# Reading a minibinder's interface with a DUF4087 protein

The surface this binder covers is a patch of strands bordered by loops, offering an aromatic ring, several polar side chains and a run of positive charges. It belongs to a DUF4087 domain-containing protein from unclassified Cyanobacteriota. The binder has 64 residues, forming two helices joined by a loop.

Target: MNQKLIKTLGLWVGLMIFSGSPAYAVEKRCGWIDNPTPANWFLTDRNNTWTISAQGGYQAKGMDKIPDVTTGQFIKTNGNYGYACGCMNVTTDKRKKRIIQIQSFTQLKLNQCRTDRSLPPR

Starting binder: SEKEEILKILHSIIKILSNSIKFLMKAIDEVEEESPAEKSINYSLMELKEMMRKVHRIINEVSQ

Predicted complex (target, then binder):
């Protein structure tokens, strides 16, 4: 057995252990999904108003998981912009109140957010 | 009409709120973590987002 090969394998295993990254916890968050103007998206749940994106600046990863929400259960407040009700599986930056990554999106009936007493009215 | 003039004003307010949110989101990335500045920017962002929601509700009601 080559002693050099055993030593180099040990170094690689050590680097793999130290290079591990902490994973952000995925959370299910439900509430009002606001798209008031182009590229401005917010989620208001029972805890916070989270920024999903701000025009010309921040944008969460996985924006493509949000479908065309304007068909049916949607209130237009500015042309084709407005708000809907939904649930998302996300990772968050709690300090800056923003969504980091969208894993999935489910649009709900508007009434589900309207009757949820933990949410501000729309 | 008066209704159209009110809606133009409300949409102008939305644009101002949107620009303010955009600039504060950029600013918060430049301030020190857990600093008084970060706390102040987060507070302002919370209020601007709340105002945007309220203005949207008013637009919806006026448009009825």
């Amino acid at each position: 057995m080559n002693q050099k090969l055993i030593k180099t394998l040990g170094l690689w295993v050590g680097l793999m252990i130290f290079s591990g990254s902490p994973a952000y916890a995925v959370e299910k968050r439900c509430g009002w999904i606001d798209n008031p103007t182009p590229a401005n998206w917010f989620l208001t749940d029972r805890n916070n108003t989270w920024t999903i994106s701000a025009q010309g600046g921040y944008q969460a990863k996985g924006m493509d998981k949000i479908p065309d929400v304007t068909t049916g259960q949607f209130i237009k407040t500015n042309g084709n912009y407005g708000y809907a009700c939904g649930c998302m599986n996300v990772t968050t930056d709690k300090r800056k109140k923003r969504i980091i990554q969208i894993q999935s999106f489910t649009q709900l009936k508007l009434n589900q957010c309207r009757t949820d007493r933990s949410l501000p009215p729309r | 009409s008066e209704k159209e003039e009110i809606l133009k004003i409300l949409h102008s307010i939305i644009k101002i709120l949107s620009n303010s949110i955009k600039f504060l989101m950029k600013a918060i990335d430049e301030v020190e973590e857990e600093s008084p500045a970060e706390k102040s920017i987060n507070y302002s962002l919370m209020e601007l987002k709340e105002m945007m929601r309220k203005v949207h509700r008013i637009i919806n009601e006026v448009s009825q």

Every structure and binding outcome here is computed, not measured. Each candidate is compared with the parent sequence, the best design so far, and replacements always refer to the binder.

## Candidate 1

True or false: together, p.Ile14Gln, p.Ile28Tyr, p.Met52Tyr and p.Asn60Trp weaken predicted binding.

Prediction: True, it becomes weaker. In the parent, Ile14, Ile28 and Met52 rest against the target's Thr37, Lys96 and Pro36/Phe42 respectively, while Asn60 only grazes the surface. The candidate cannot be placed reliably. Three new aromatic rings may crowd the interface, but no single replacement can be blamed.

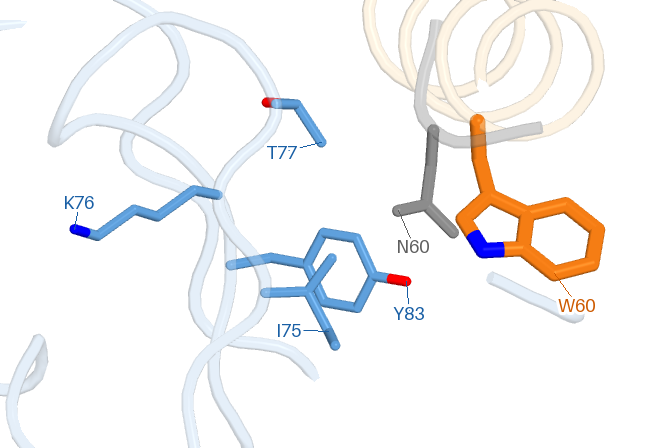
p.Asn60Trp, laid onto the parent's pose near target Ile75, Lys76, Thr77 and Tyr83, with the old side chain gray, the new one orange and target residues blue. Throughout, dashed lines are the polar contacts of just the one model drawn; the text follows the consensus of the predictions, so the two can differ.

## Candidate 2

Does p.Glu38Ser do anything to predicted binding?

Prediction: Yes, it weakens it. Glu38, on the second helix, lies against the target's Arg95. Serine is short and uncharged, so it probably complements arginine poorly, though the model gives no dependable pose to check.

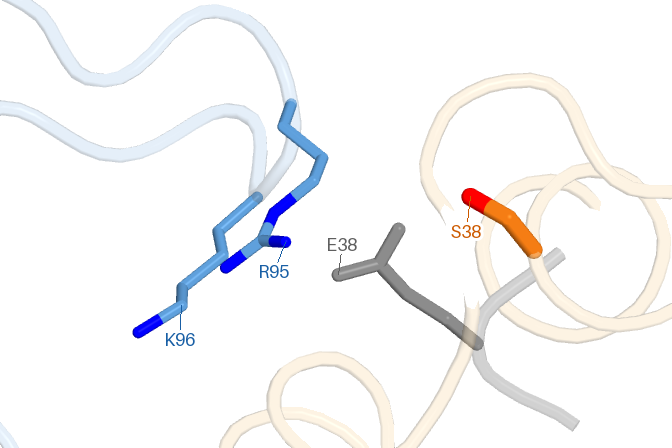
p.Glu38Ser beside target Arg95 and Lys96.

## Candidate 3

Is predicted binding lost with p.Asp29Thr?

Prediction: Yes, binding declines. Asp29, on the first helix, forms salt bridges with the target's Lys96 and Arg98. Threonine has no charge to offer them, which may be why the binder's placement becomes uncertain.

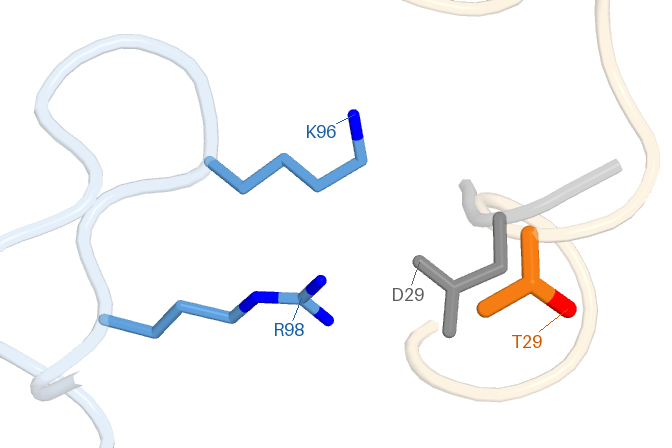
p.Asp29Thr beside target Lys96 and Arg98.

## Candidate 4

True or false: p.His56Gln makes the modelled binder weaker.

Prediction: False, it becomes much stronger. His56, on the second helix, touches the target's Pro36 and Thr77, and glutamine keeps the Pro36 contact. The binder's Asn60 gains a hydrogen bond to target Tyr83, its Ser18 switches from target Asn40 to Thr37, and its Met52 leaves target Phe42. A flexible amide may let the helices settle better than a rigid ring does. This candidate becomes the parent.

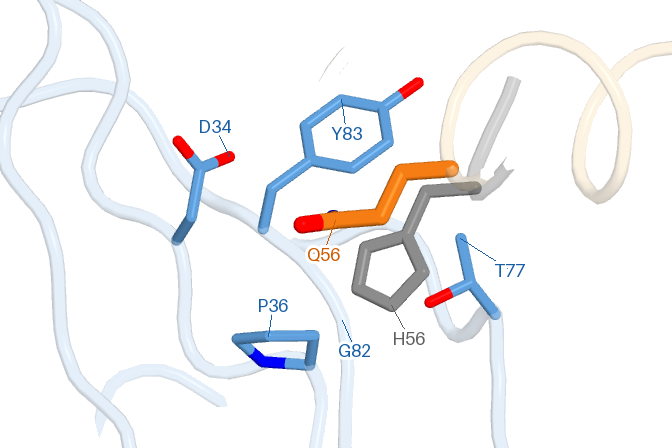
p.His56Gln among target Asp34, Pro36, Thr77, Gly82 and Tyr83.

## Candidate 5

Do p.Ile14Asp, p.Ile21Val, p.Lys22Arg and p.Lys49Leu together change predicted binding at all?

Prediction: Yes, they weaken it greatly. No trustworthy pose remains. In the parent, Ile14 covers the target's Pro36 and Thr37, Ile21 meets its Phe42, and Lys22 lies along its Gln55 and Gly56. Lys49 hydrogen-bonds to target Thr51 and the backbones of Thr49 and Lys97, which a leucine side chain cannot do. That loss and the new charge at position 14 are both plausible causes.

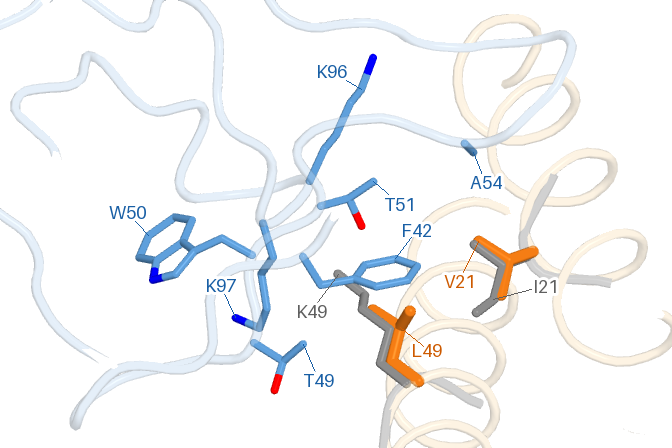
p.Lys49Leu and p.Ile21Val near target Phe42, Thr49, Thr51 and Lys97.

## Candidate 6

Is predicted binding lost with p.Ser63Lys?

Prediction: No, it's gained. Ser63, at the end of the second helix, has no lasting partner. Lysine hydrogen-bonds to the backbone of the target's Lys76, presumably thanks to its longer reach. The replacement is carried forward.

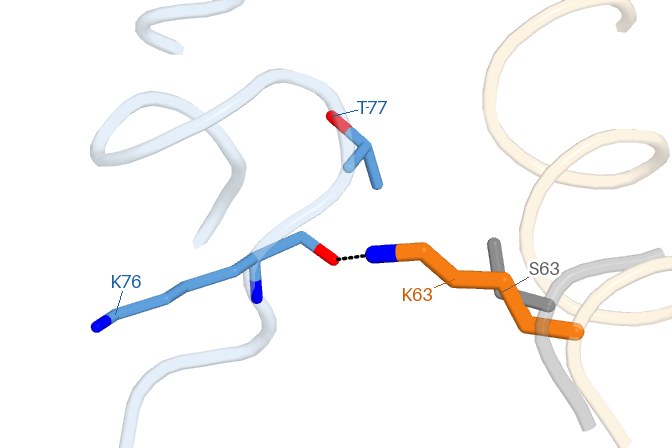
p.Ser63Lys beside target Lys76 and Thr77.

## Candidate 7

True or false: p.Arg57Leu lowers the binder's expected affinity.

Prediction: True, it falls. Arg57 rests on the target's Pro121, whereas leucine meets Arg122. Some contacts form elsewhere, but the binder's His11 and Gln56 lose hydrogen bonds to the target's Thr77 backbone and Asp34. Arginine may help hold the helices in their preferred position.

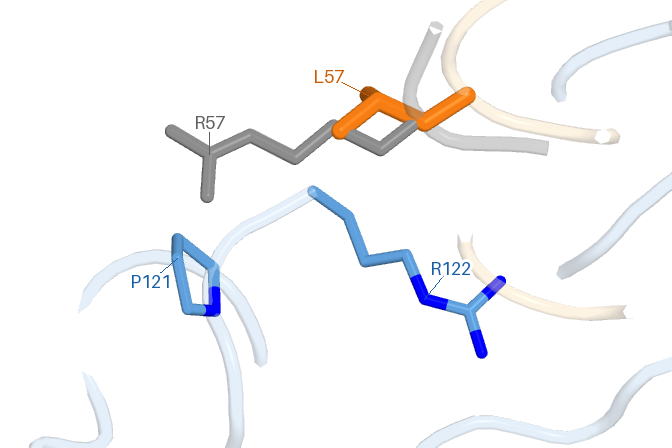
p.Arg57Leu beside target Pro121 and Arg122.

## Candidate 8

Does p.Met46Gln do anything to modelled binding?

Prediction: Yes, it strengthens it. Met46, on the second helix, makes no consistent contact, while glutamine lies against the target's Lys97. This polar edge may be a poor setting for oily methionine, so the new contact need not be the cause. Gln46 joins the parent.

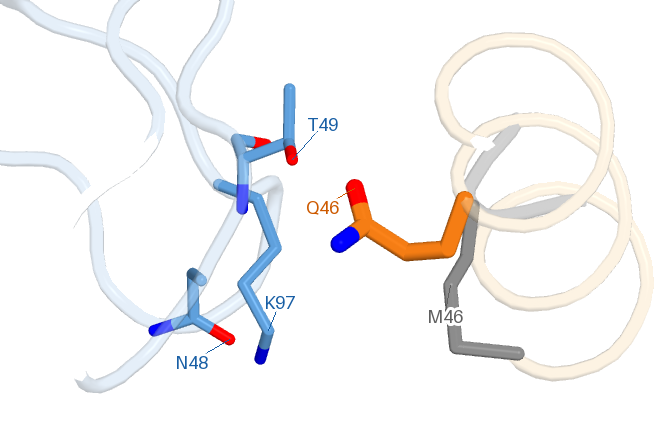
p.Met46Gln near target Asn48, Thr49 and Lys97.

## Candidate 9

Is predicted binding lost with p.Ile59Phe?

Prediction: Yes, binding declines sharply. Both side chains sit on the target's Thr77. With phenylalanine, however, the binder's His11, Arg53 and Gln56 lose hydrogen bonds to target Thr77, Pro121 and Asp34 respectively, despite some new contacts along the first helix. The larger ring probably nudges this end out of place.

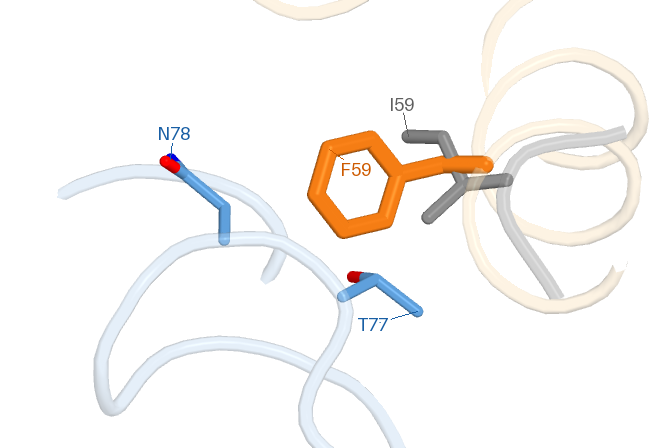
p.Ile59Phe beside target Thr77 and Asn78.

## Candidate 10

True or false: p.Asn42Tyr makes the modelled binder weaker.

Prediction: True, and by a wide margin. Asn42, on the second helix, hydrogen-bonds to the backbone of the target's Arg95. Tyrosine leans on target Lys97 instead, and the binder's Glu38 and Gln46 lose their contacts with Arg95 and Lys97. Its bulk seems to displace these neighbours.

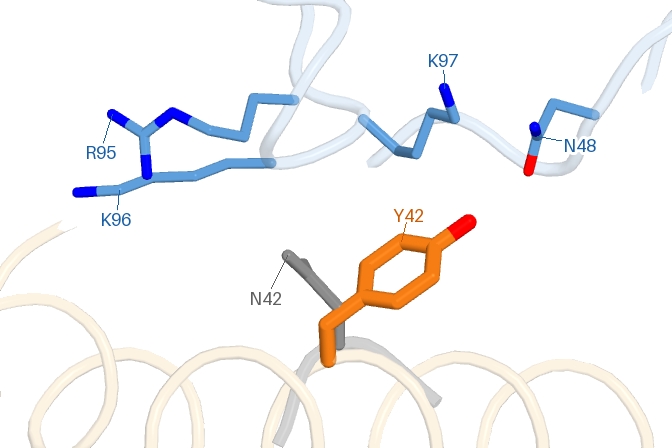
p.Asn42Tyr near target Asn48, Arg95, Lys96 and Lys97.

## Candidate 11

Does p.Pro36Glu do anything to predicted binding at all?

Prediction: Not really, it's neutral. The binder's Pro36 sits early in the second helix, and neither it nor glutamate keeps in touch with the target. The added charge is probably too distant to matter. The parent stays.

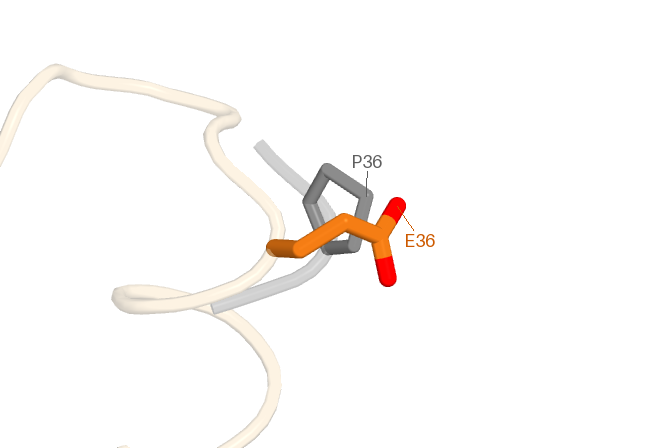
p.Pro36Glu, with no target residue close enough to draw.

## Candidate 12

Is predicted binding lost with p.Gln46Gly?

Prediction: No, it's preserved. Glycine gives up the contact with the target's Lys97 at little apparent cost. This suggests that the earlier gain came more from removing methionine than from adding glutamine. The parent keeps Gln46.

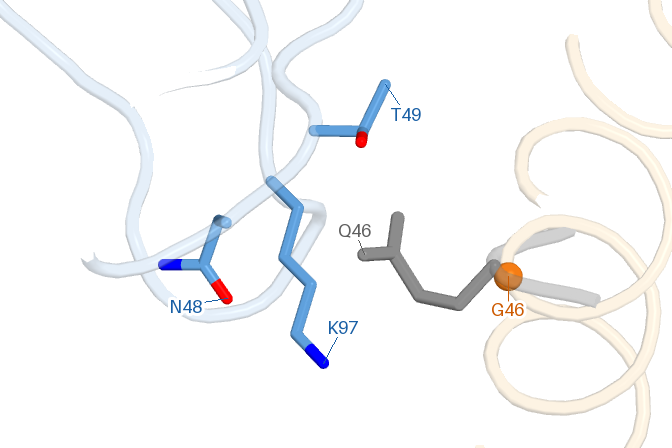
p.Gln46Gly near target Asn48, Thr49 and Lys97.

## Candidate 13

True or false: p.Asp29His lowers expected affinity.

Prediction: True, it drops steeply. The salt bridges to the target's Lys96 and Arg98 disappear, and histidine finds no stable partner. The binder's Met25 also leaves target Thr51. Like threonine, histidine lacks the negative charge this site appears to need.

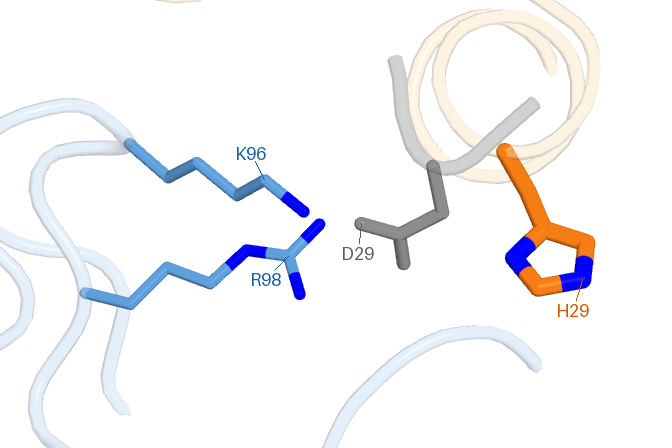
p.Asp29His near target Lys96 and Arg98.

## Candidate 14

Do p.Asp29Tyr, p.Gln46Pro, p.Arg53Lys and p.Ile59Val together change modelled binding at all?

Prediction: Yes, they weaken it greatly. The model settles on no convincing arrangement. Asp29's charge is gone again, and proline at position 46 may distort the helix. Also altered are Arg53, which hydrogen-bonds to the target's Pro121 backbone, and Ile59, which covers its Thr77. The individual effects cannot be separated.

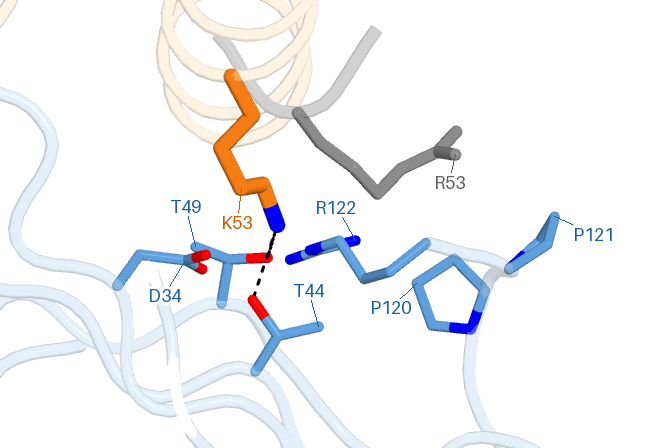
p.Arg53Lys near target Thr49, Pro120, Pro121 and Arg122.

## Candidate 15

Is predicted binding lost with p.Asn42Gln?

Prediction: No, it's preserved. The hydrogen bond moves from the backbone of the target's Arg95 to that of Lys96, and glutamine rests along its Lys96 and Lys97. A slim polar side chain seems to fit where tyrosine does not. With no clear gain, the parent stays.

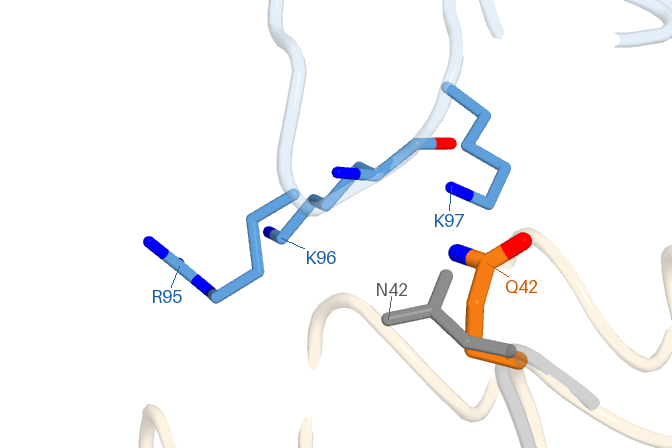
p.Asn42Gln beside target Arg95, Lys96 and Lys97.

## Candidate 16

True or false: together, p.Ile21Phe, p.Asn42Glu, p.Met52Phe and p.Lys63Met weaken predicted binding.

Prediction: False, it becomes stronger. Ile21 touches only the target's Phe42, whereas Phe21 also reaches its Thr51 and Ala54. Phe52 keeps methionine's contact with target Pro36 and adds Phe42, so two binder rings now meet the target's ring.

Glu42 trades the backbone hydrogen bond for contact with target Lys96, placing an acid beside the basic stretch. Met63 gives up the bond to target Lys76 and merely brushes that loop. Better aromatic packing is a plausible explanation, but no replacement is tested alone. All four are kept.

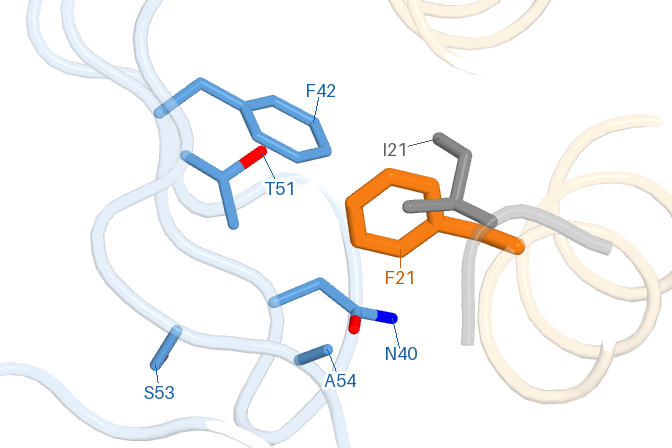
p.Ile21Phe among target Asn40, Phe42, Thr51, Ser53 and Ala54.

## What this target wants

The best design is candidate 16, predicted to bind far better than the start, with a confidently modelled interface. Relative to the start, it carries p.Ile21Phe, p.Asn42Glu, p.Met46Gln, p.Met52Phe, p.His56Gln and p.Ser63Met.

Final binder: SEKEEILKILHSIIKILSNSFKFLMKAIDEVEEESPAEKSIEYSLQELKEMFRKVQRIINEVMQ

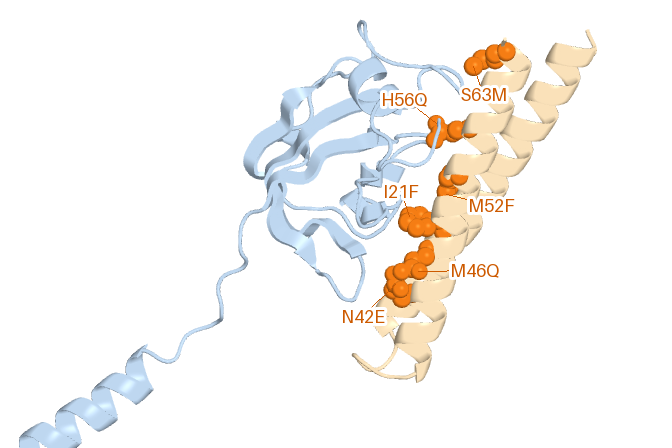
The final complex, with the target pale blue, the binder pale orange and side chains that differ from the start as orange spheres.

The predictions favor acids facing the target's basic stretch: Asp29 for Lys96 and Arg98, and Glu38 for Arg95. In the centre, the best design packs Phe21 and Phe52 against target Phe42, with the binder's Lys49 hydrogen-bonding to target Thr49 and Thr51, though none of these is tested in isolation.

Further along, the models favor Gln56, which in the final complex hydrogen-bonds to target Asp34 and Thr77. They also favor Arg57 beside target Pro121 and a moderately sized Ile59 on target Thr77. Binder position 42 accepts slim polar side chains, while positions 36 and 46 allow some freedom.

The predictions argue against removing the charge at binder positions 29 or 38, putting bulky rings at 42 or 59, and using methionine at 46 or leucine at 57.